# Substitutions in a minibinder against ribosomal protein S18-alanine N-acetyltransferase

The target was ribosomal protein S18-alanine N-acetyltransferase from Actinomycetota.

Target sequence: MKIDQVNIRALTPADIDSIMSIDAVSFVEAWTRTLWEKELSRSDRVYLAVSLKEQLIGYVGGLVIEKDFHITTIATKPDFRSQGVASFLLQALLKELIQMPEEIDGVTLEVRASNESAKALYRKFGFAPVGIRRGYYQSNGEDALIMWLHGLSKTSFLTKLQHAENLLALESDIQGVS

Starting binder sequence: MTKEEKLKEFDKIVEANRKLLKSKYEKYGLDFDATIEYHRNELENGRDLERVLFDLESFLIFIERLQ

Structure prediction before any mutation:
């Protein structure tokens, strides 16, 4: 897949059927339609989609808490995994957050302790592991690694993010199992 | 440094700061022992000591934002 043939846009309620199809094969405990409807109606949320020829192939999003953003979910359609979609989504999200009037400076997320591919991706974007929460994932009692990225408002981060754009089209993608 | 030297230096630094680190992890609901084991496993898997220490220090910066 050529990454320059995809479109970035906000998720809307019209996407929910497609989102739930991706979720059913991505997450053990997928969100309900009602929860997605509530999330997409909230003004303190940011949800972005990537589509290819009008087909939703991935999404990312979360919520604003003061000057931090918490990524709650990221997923890539299985047929498009390992093709840079998650990297592209993260890059687009960070660019969006940098422009927000809330002056977002930090981003947090949880990732399964066993998910080496997700951890490697987040490290490339500058996320650092800040701690373990035991038994976080109810389905199997797996620990969560808490990761944090800070300094989004610094000039050096903006330069680093722009530089990474030139490299992300060549990197492997991961699906969001968090 | 050899793997054994990295682990020894890491353990020395953690032990020298154990009381302070443990109390801060517990205050914010994070498991101190599990987190230290995570960092130690990163060293066993070949990560540079400098990088692992930077990650450990990131926790201290992180909790300053939570205040």
């Amino acid at each position: 897949m050529k990454i320059d043939q995809v479109n970035i846009r906000a998720l809307t309620p019209a996407d929910i059927d497609s989102i739930m199809s991706i979720d059913a094969v991505s997450f053990v405990e997928a969100w309900t339609r009602t929860l997605w409807e509530k999330e997409l109606s909230r003004s303190d949320r940011v949800y972005l989609a990537v589509s290819l020829k009008e087909q939703l192939i991935g999404y990312v999003g979360g919520l604003v808490i003061e000057k931090d953003f918490h990524i709650t979910t990221i997923a890539t359609k299985p047929d498009f995994r390992s093709q840079g979609v998650a990297s592209f989504l993260l890059q687009a999200l960070l660019k969006e957050l940098i422009q927000m009037p809330e002056e977002i400076d930090g981003v947090t997320l949880e990732v399964r302790a066993s998910n080496e591919s997700a951890k490697a991706l987040y490290r490339k974007f500058g996320f650092a592991p800040v701690g373990i929460r035991r038994g976080y994932y109810q389905s199997n009692g797996e620990d969560a690694l808490i990761m944090w990225l800070h300094g989004l408002s610094k000039t050096s981060f903006l330069t680093k993010l722009q530089h990474a754009e030139n490299l992300l089209a060549l990197e492997s993608d991961i699906q969001g199992v968090s | 440094m050899t793997k054994e030297e990295k682990l020894k230096e890491f353990d020395k630094i953690v032990e020298a700061n154990r009381k302070l680190l443990k109390s801060k992890y517990e205050k914010y609901g994070l498991d101190f022992d599990a987190t230290i084991e995570y960092h130690r496993n990163e060293l066993e898997n070949g990560r540079d000591l400098e990088r692992v220490l930077f990650d450990l220090e990131s926790f201290l910066i992180f909790i300053e934002r939570l205040q």

All structures and binding effects described here were predicted by computation, and none was measured.

## F62S

The F62S mutant's affinity was estimated to be lower than that of the starting design, which remained the incumbent. In binder helix 3, Phe62 had rested against target Thr108, Val130 and Trp148. Serine kept only Trp148 of these and added a hydrogen bond to target His150, while binder Ile61 and Arg65 lost their packing against Trp148. A small polar group probably could not replace the ring's coverage of this largely hydrophobic patch.

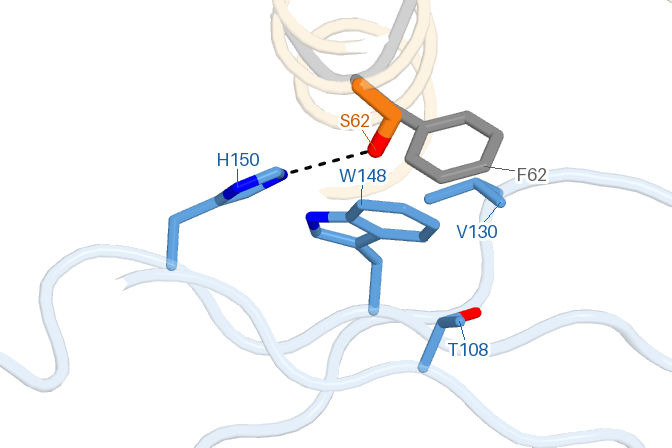
F62S, with the old side chain in gray, the new one in orange, and target Thr108, Val130, Trp148 and His150 in blue. Dashes in these pictures mark polar contacts in a single prediction; the text goes by what most predictions agree on, which may be fewer bonds.

## T35D

With T35D, predicted binding weakened sharply. Thr35, in binder helix 2, had lain against target Gly131 and hydrogen-bonded to the backbone of Ile132. The mutant could not be placed reliably on the target. Aspartate lacks threonine's methyl group and hydroxyl donor, and its charge may have been costly to bury against the target strand.

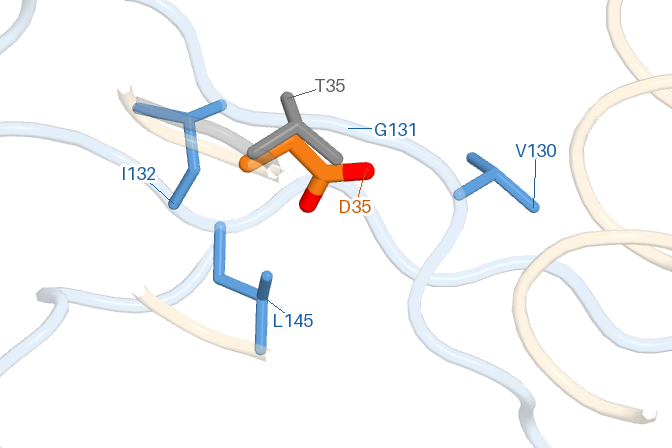
T35D superimposed on the incumbent's pose, with target Val130, Gly131, Ile132 and Leu145.

## D55V

For the D55V mutant, modelled binding deteriorated severely. Asp55, in binder helix 3, had formed a salt bridge with target Arg123 and contacted Pro129. No dependable complex emerged with valine, which cannot pair with arginine and is also a modest helix former. Either property could have contributed.

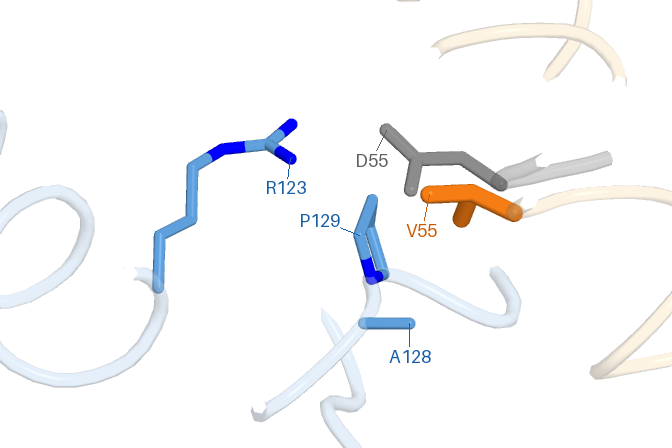
D55V overlaid on the incumbent's pose, beside target Arg123, Ala128 and Pro129.

## G29E/Y38N/F62W

This mutant's affinity was estimated to fall below the incumbent's. Binder loop position 29 only grazed target Arg133, whether glycine or glutamate. Binder Tyr38, in helix 2, had hydrogen-bonded to target Arg123 and covered Pro129, Ile132 and Leu145, whereas asparagine scarcely reached Pro129 and Leu145. Binder Trp62 retained target Trp148 but gave up Thr108 and Val130. Reduced packing at either aromatic site was a plausible cause, though the effects could not be separated.

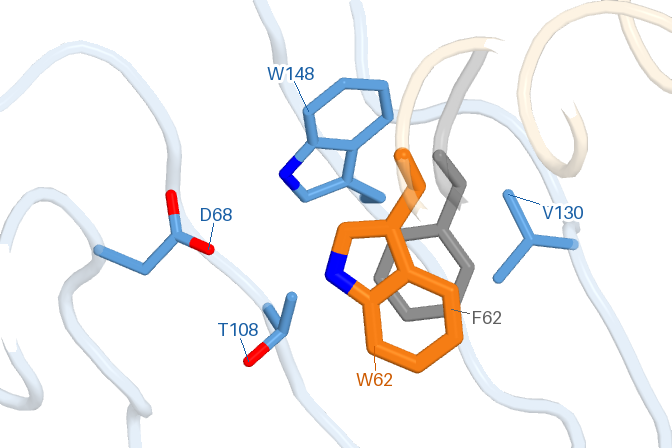
F62W with target Asp68, Thr108, Val130 and Trp148.

## Y38R

With Y38R, computed binding became far weaker, and no trustworthy bound arrangement was found. The substitution removed the binder ring that had covered target Pro129, Ile132 and Leu145. A flexible cation was probably a poor match for that nonpolar surface, and it may also have been repelled by target Arg123, the tyrosine's former hydrogen-bond partner.

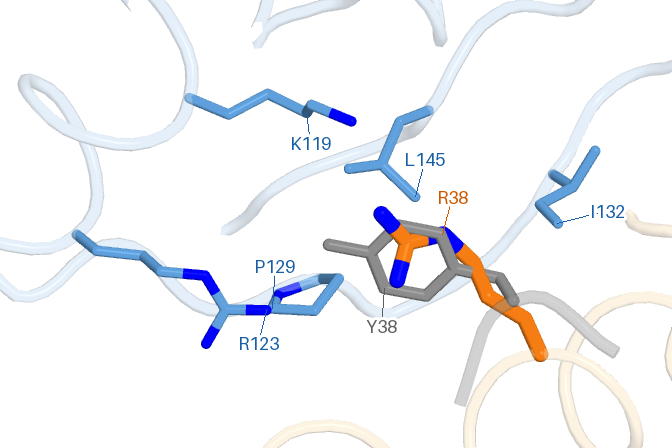
Y38R with target Lys119, Arg123, Pro129, Ile132 and Leu145.

## D33W/H39F/R47E

For this mutant, binding was predicted to deteriorate. In binder helix 2, position 33 had no lasting target contact before or after, and Phe39 engaged target Pro129 more fully than histidine had. Binder Glu47, in a loop, lost arginine's contact with target Arg123 and formed no salt bridge despite its complementary charge. Elsewhere, binder Leu30 left target Gly131, and binder Asp31 lost its backbone hydrogen bond to target Ile132 and its packing against Arg134. That loosening may have outweighed the gains, but could not be assigned to one substitution.

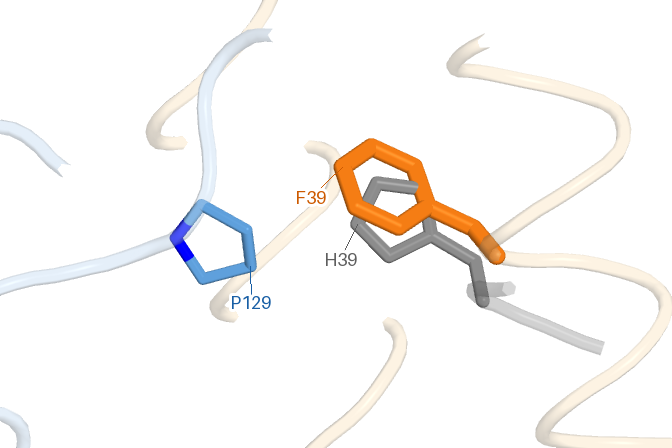
H39F beside target Pro129.

## L30F

The L30F mutant's affinity was estimated to exceed the incumbent's, and the substitution was carried forward. Leu30, in the loop between binder helices 1 and 2, had packed against target Gly131. Phenylalanine kept that contact and also reached target Arg133 and Ile146, while the backbone of binder Tyr28 gained a hydrogen bond to Arg133. The broader side chain appeared to seat the loop more fully on the target's strands.

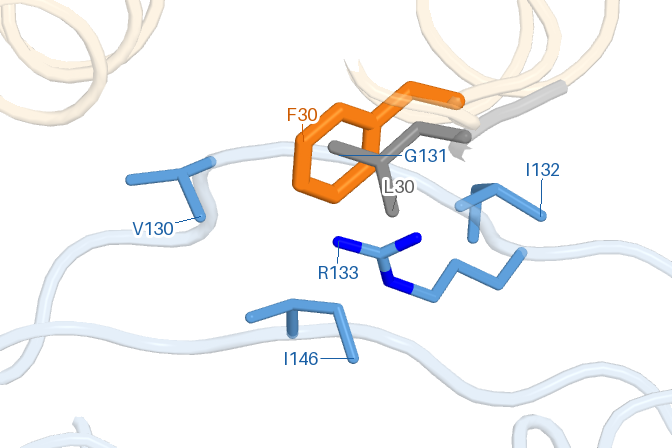
L30F with target Val130, Gly131, Ile132, Arg133 and Ile146.

## D31Y

With D31Y, predicted binding dropped steeply. Binder loop residue Asp31 had shared a backbone-to-backbone hydrogen bond with target Ile132 and lain against Arg134 in a salt bridge. The mutant's placement was too uncertain to interpret. Tyrosine could in principle make the same backbone bond, so the missing charge or added bulk was the likelier problem.

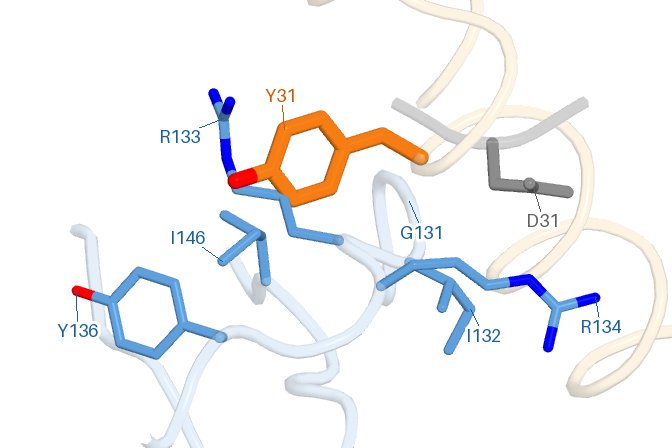
D31Y superimposed on the incumbent's pose, with target Gly131, Ile132, Arg133, Arg134, Tyr136 and Ile146.

## K6Q/F59G/F62Y

For this mutant, modelled binding improved, making it the new incumbent. Position 6, in binder helix 1, stayed clear of the target. In helix 3, Phe59 had packed against target Val130, whereas glycine only skimmed Pro129 and Val130. Binder Tyr62 preserved the ring contacts with target Val130 and Trp148 but not Thr108, and binder Tyr38 lost its hydrogen bond to target Arg123. These losses did not explain the gain, and no single substitution could be credited.

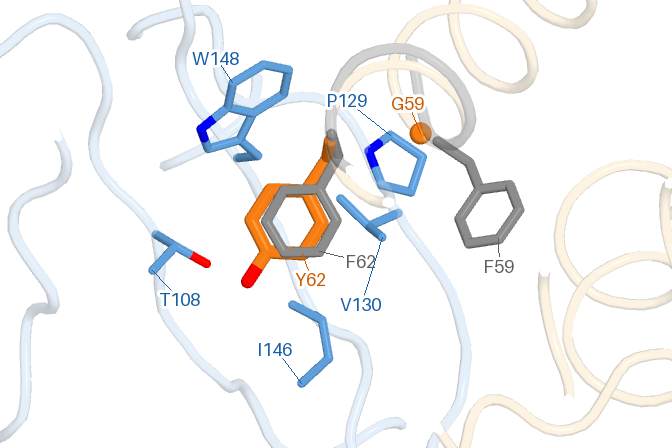
F62Y and F59G with target Thr108, Pro129, Val130, Ile146 and Trp148.

## R65P

The R65P mutant's affinity was estimated to be far below the incumbent's. Near the end of binder helix 3, Arg65 had paired with target Asp68, leaned on Trp148 and hydrogen-bonded to His150. Proline maintained none of this. Binder Ile61 also lost target Trp148, and binder Tyr62 lost target Val130. Proline has no amide hydrogen to donate within a helix, so these neighboring losses suggested a distorted helix end.

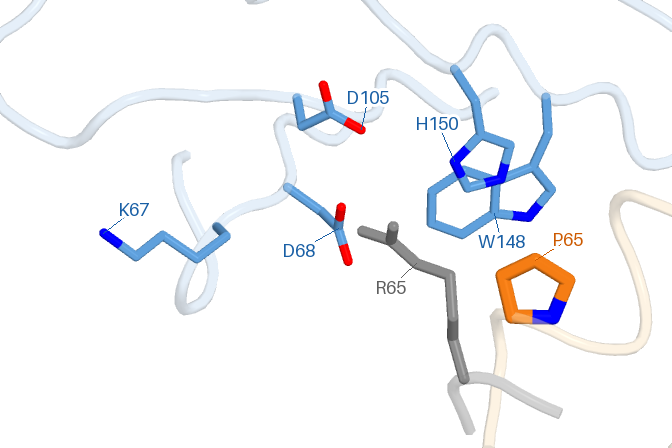
R65P with target Lys67, Asp68, Asp105, Trp148 and His150.

## Y28V

With Y28V, computed binding improved, and this mutant became the incumbent. Position 28, at the end of binder helix 1, hydrogen-bonded to target Arg133 through its backbone with either side chain. Farther away, binder Tyr62 gained a hydrogen bond to target Thr108 and contact with Ile146, while binder Arg65 lost its bond to target His150. The benefit may therefore have been indirect, through a small adjustment in how the binder sat.

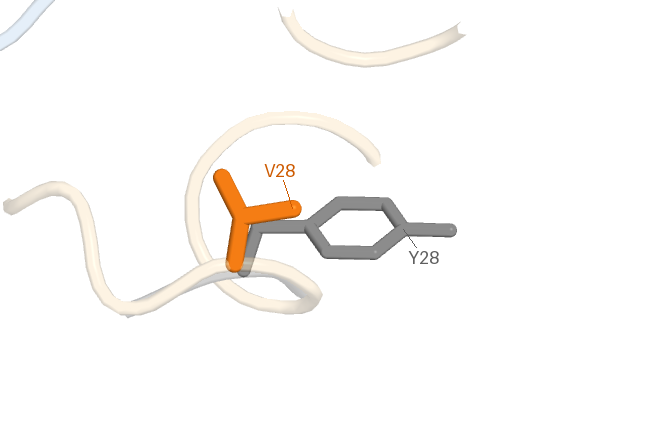
Y28V, with no target residue near enough to be drawn.

## R65S

For the R65S mutant, binding was predicted to persist about unchanged, and the incumbent was kept. Binder Arg65 had formed salt bridges with target Asp68 and Asp105 and packed against Trp148. Serine merely brushed Trp148, and binder Tyr62 lost its hydrogen bond to target Thr108 and its contact with Ile146. The salt bridges thus seemed to add little net benefit, supporting the idea that proline's penalty had come from the backbone.

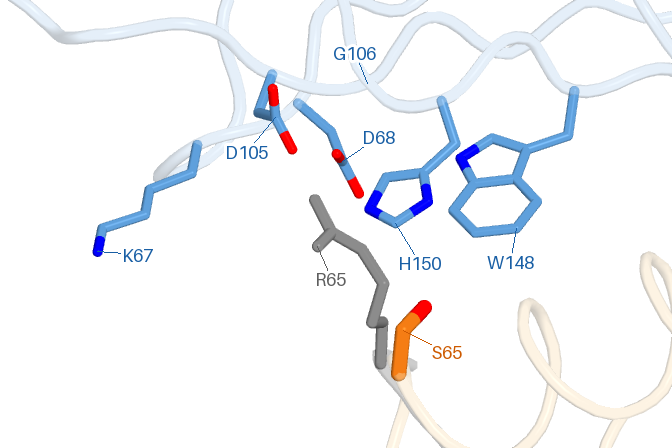
R65S with target Lys67, Asp68, Asp105, Gly106, Trp148 and His150.

## G29W

The G29W mutant's affinity was estimated to be close to the incumbent's, and glycine was retained. Either residue at this binder loop position made only glancing contact with target Ile132 and Arg133. The large indole apparently found no additional target surface to bury.

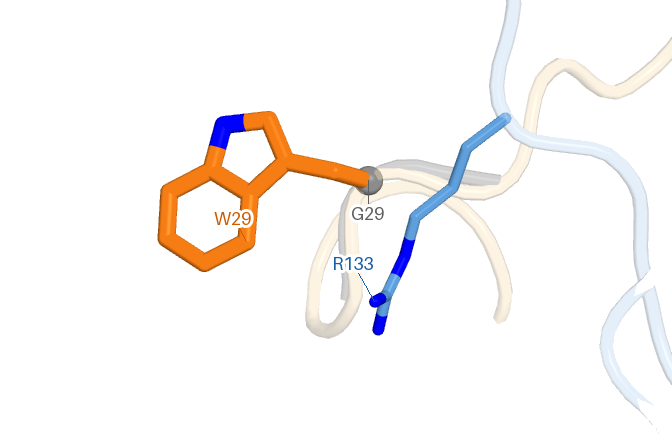
G29W beside target Arg133.

## F30L

With F30L, predicted binding held steady, and Phe30 stayed in the incumbent. Leucine kept the binder loop's contacts with target Gly131 and Arg133 but lost Val130 and Ile146, and binder Tyr62 lost its hydrogen bond to target Thr108. Reversing an earlier gain therefore had no clear cost in this background. Leucine now reached Arg133, as it had not in the starting design, which may have narrowed the ring's advantage.

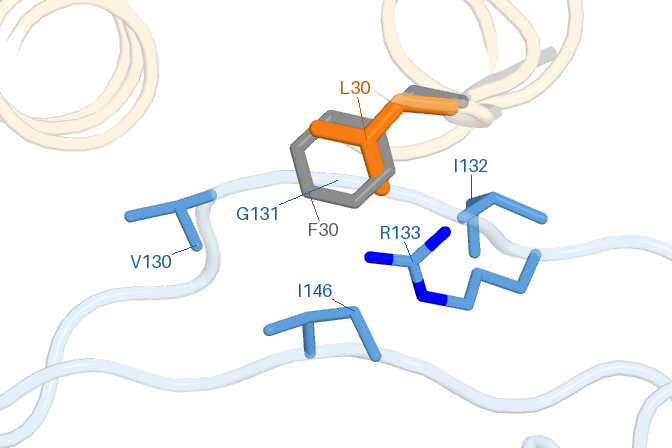
F30L with target Val130, Gly131, Ile132, Arg133 and Ile146.

## F30R/Y62R/R65Y

For this mutant, modelled binding deteriorated greatly, and the binder adopted a different pose. Binder Phe30 and Tyr62 had both covered target Val130 and Ile146. Now binder Arg30 hydrogen-bonded to target Gln138, binder Arg62 hardly reached target Phe27 and Glu29, and binder Tyr65 had no consistent partner. Exchanging aromatic rings for charges probably disfavored the original hydrophobic site, although the individual effects were not isolated.

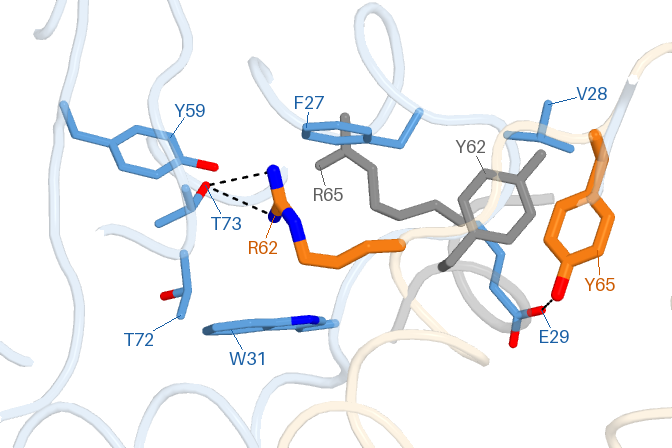
R65Y and Y62R, with the incumbent overlaid on the new pose near target Phe27, Val28, Glu29, Trp31, Tyr59, Thr72 and Thr73.

## Y38R/D55K/Y62L

This mutant's affinity was estimated to be much lower than the incumbent's, and it yielded no credible complex. Y38R, already very unfavorable alone in the starting design, removed the ring over target Pro129, Ile132 and Leu145. D55K turned a salt-bridge partner of target Arg123 into a like charge, and Y62L removed the hydroxyl that had bonded to target Thr108. The added positive charges were plausible causes, while leucine's own effect remained unknown.

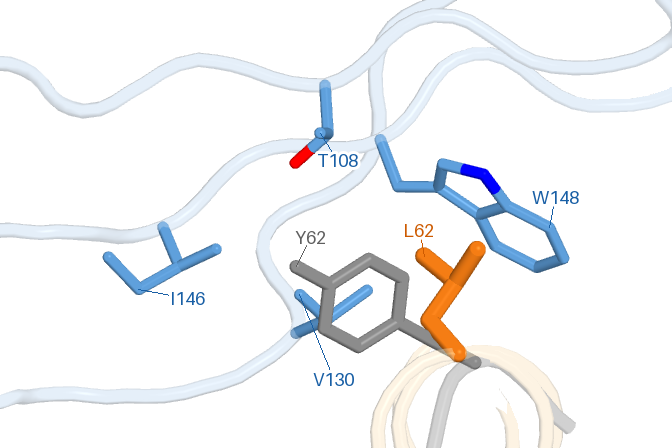
Y62L superimposed on the incumbent's pose, with target Thr108, Val130, Ile146 and Trp148.

## R47V

With R47V, computed binding stayed about level, and the substitution was not adopted. Binder loop residue Arg47 had lain against target Arg123 despite their shared charge, and valine largely withdrew from it. Binder Asp55 gained contact with target Ala128, but binder Arg51 now sat close to Arg123. Any relief from repulsion may have been offset by that approach and the lost packing.

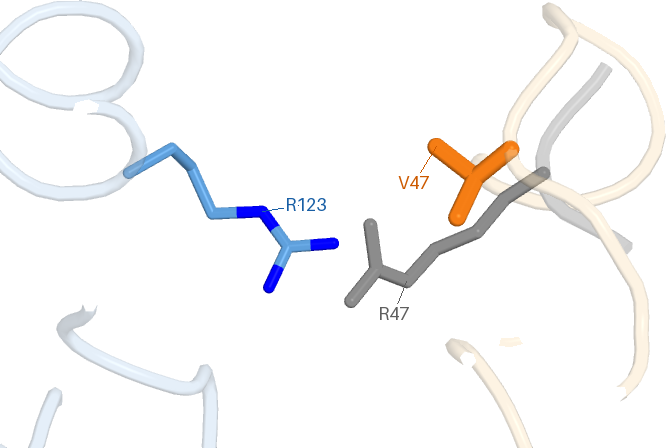
R47V beside target Arg123.

## S58W

For the S58W mutant, binding was predicted to deteriorate, leaving the incumbent in place. Ser58, in binder helix 3, had only lightly touched target Ala128, Val130 and Trp148. Tryptophan packed against target Trp148 and His150, with no losses elsewhere. The contacts did not account for the decline, though fitting so large a ring may have introduced strain.

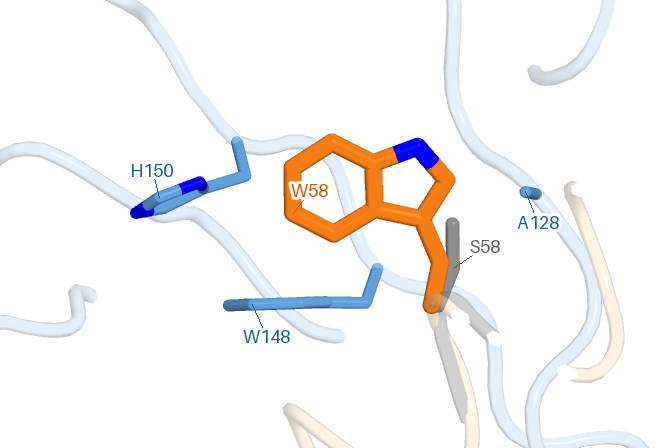
S58W with target Ala128, Trp148 and His150.

## The final design

The best design of the series carried K6Q/Y28V/L30F/F59G/F62Y. It was predicted to bind far better than the starting design, and its interface was modelled with confidence.

Final binder sequence: MTKEEQLKEFDKIVEANRKLLKSKYEKVGFDFDATIEYHRNELENGRDLERVLFDLESGLIYIERLQ

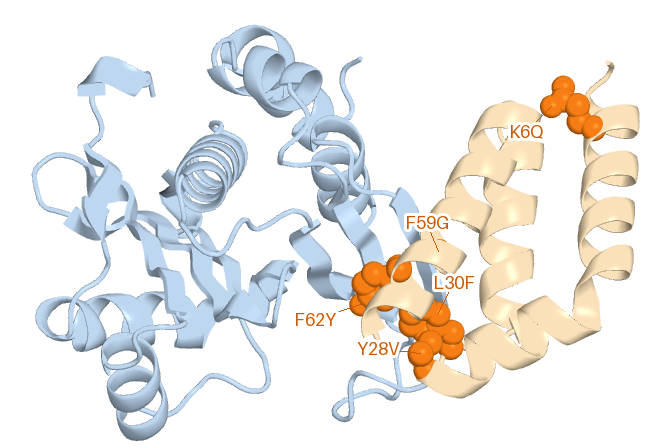
The whole final complex, with the target in pale blue, the binder in pale orange and the side chains that differ from the start as orange spheres.

## What this target wants from a binder

The predictions favored a binder that lay along target residues Pro129 to Arg134, with acidic partners for the flanking arginines. Binder Asp31 paired with target Arg134, and binder Glu42 and Asp55 with target Arg123, although Glu42 was never varied. Between them, a small neutral hydrogen-bonding residue, binder Thr35, met the backbone of target Ile132, and an aromatic ring, binder Tyr38, covered target Pro129, Ile132 and Leu145. Each single substitution tried at binder positions 31, 35, 38 and 55 carried a large predicted cost.

The models also favored phenylalanine or tyrosine at binder position 62, spanning target Val130 and Trp148, and a hydrophobic residue at binder position 30, reaching target Gly131 and Arg133. Phenylalanine's advantage over leucine there depended on the background. Valine was preferred to tyrosine at binder position 28, while positions 29, 47 and 65 tolerated tryptophan, valine and serine, respectively.

The predictions argued against placing charges on the hydrophobic patches, removing the binder's aspartates at 31 and 55, and introducing proline at 65 or tryptophan at 58. Added contact alone was no assurance of stronger predicted binding.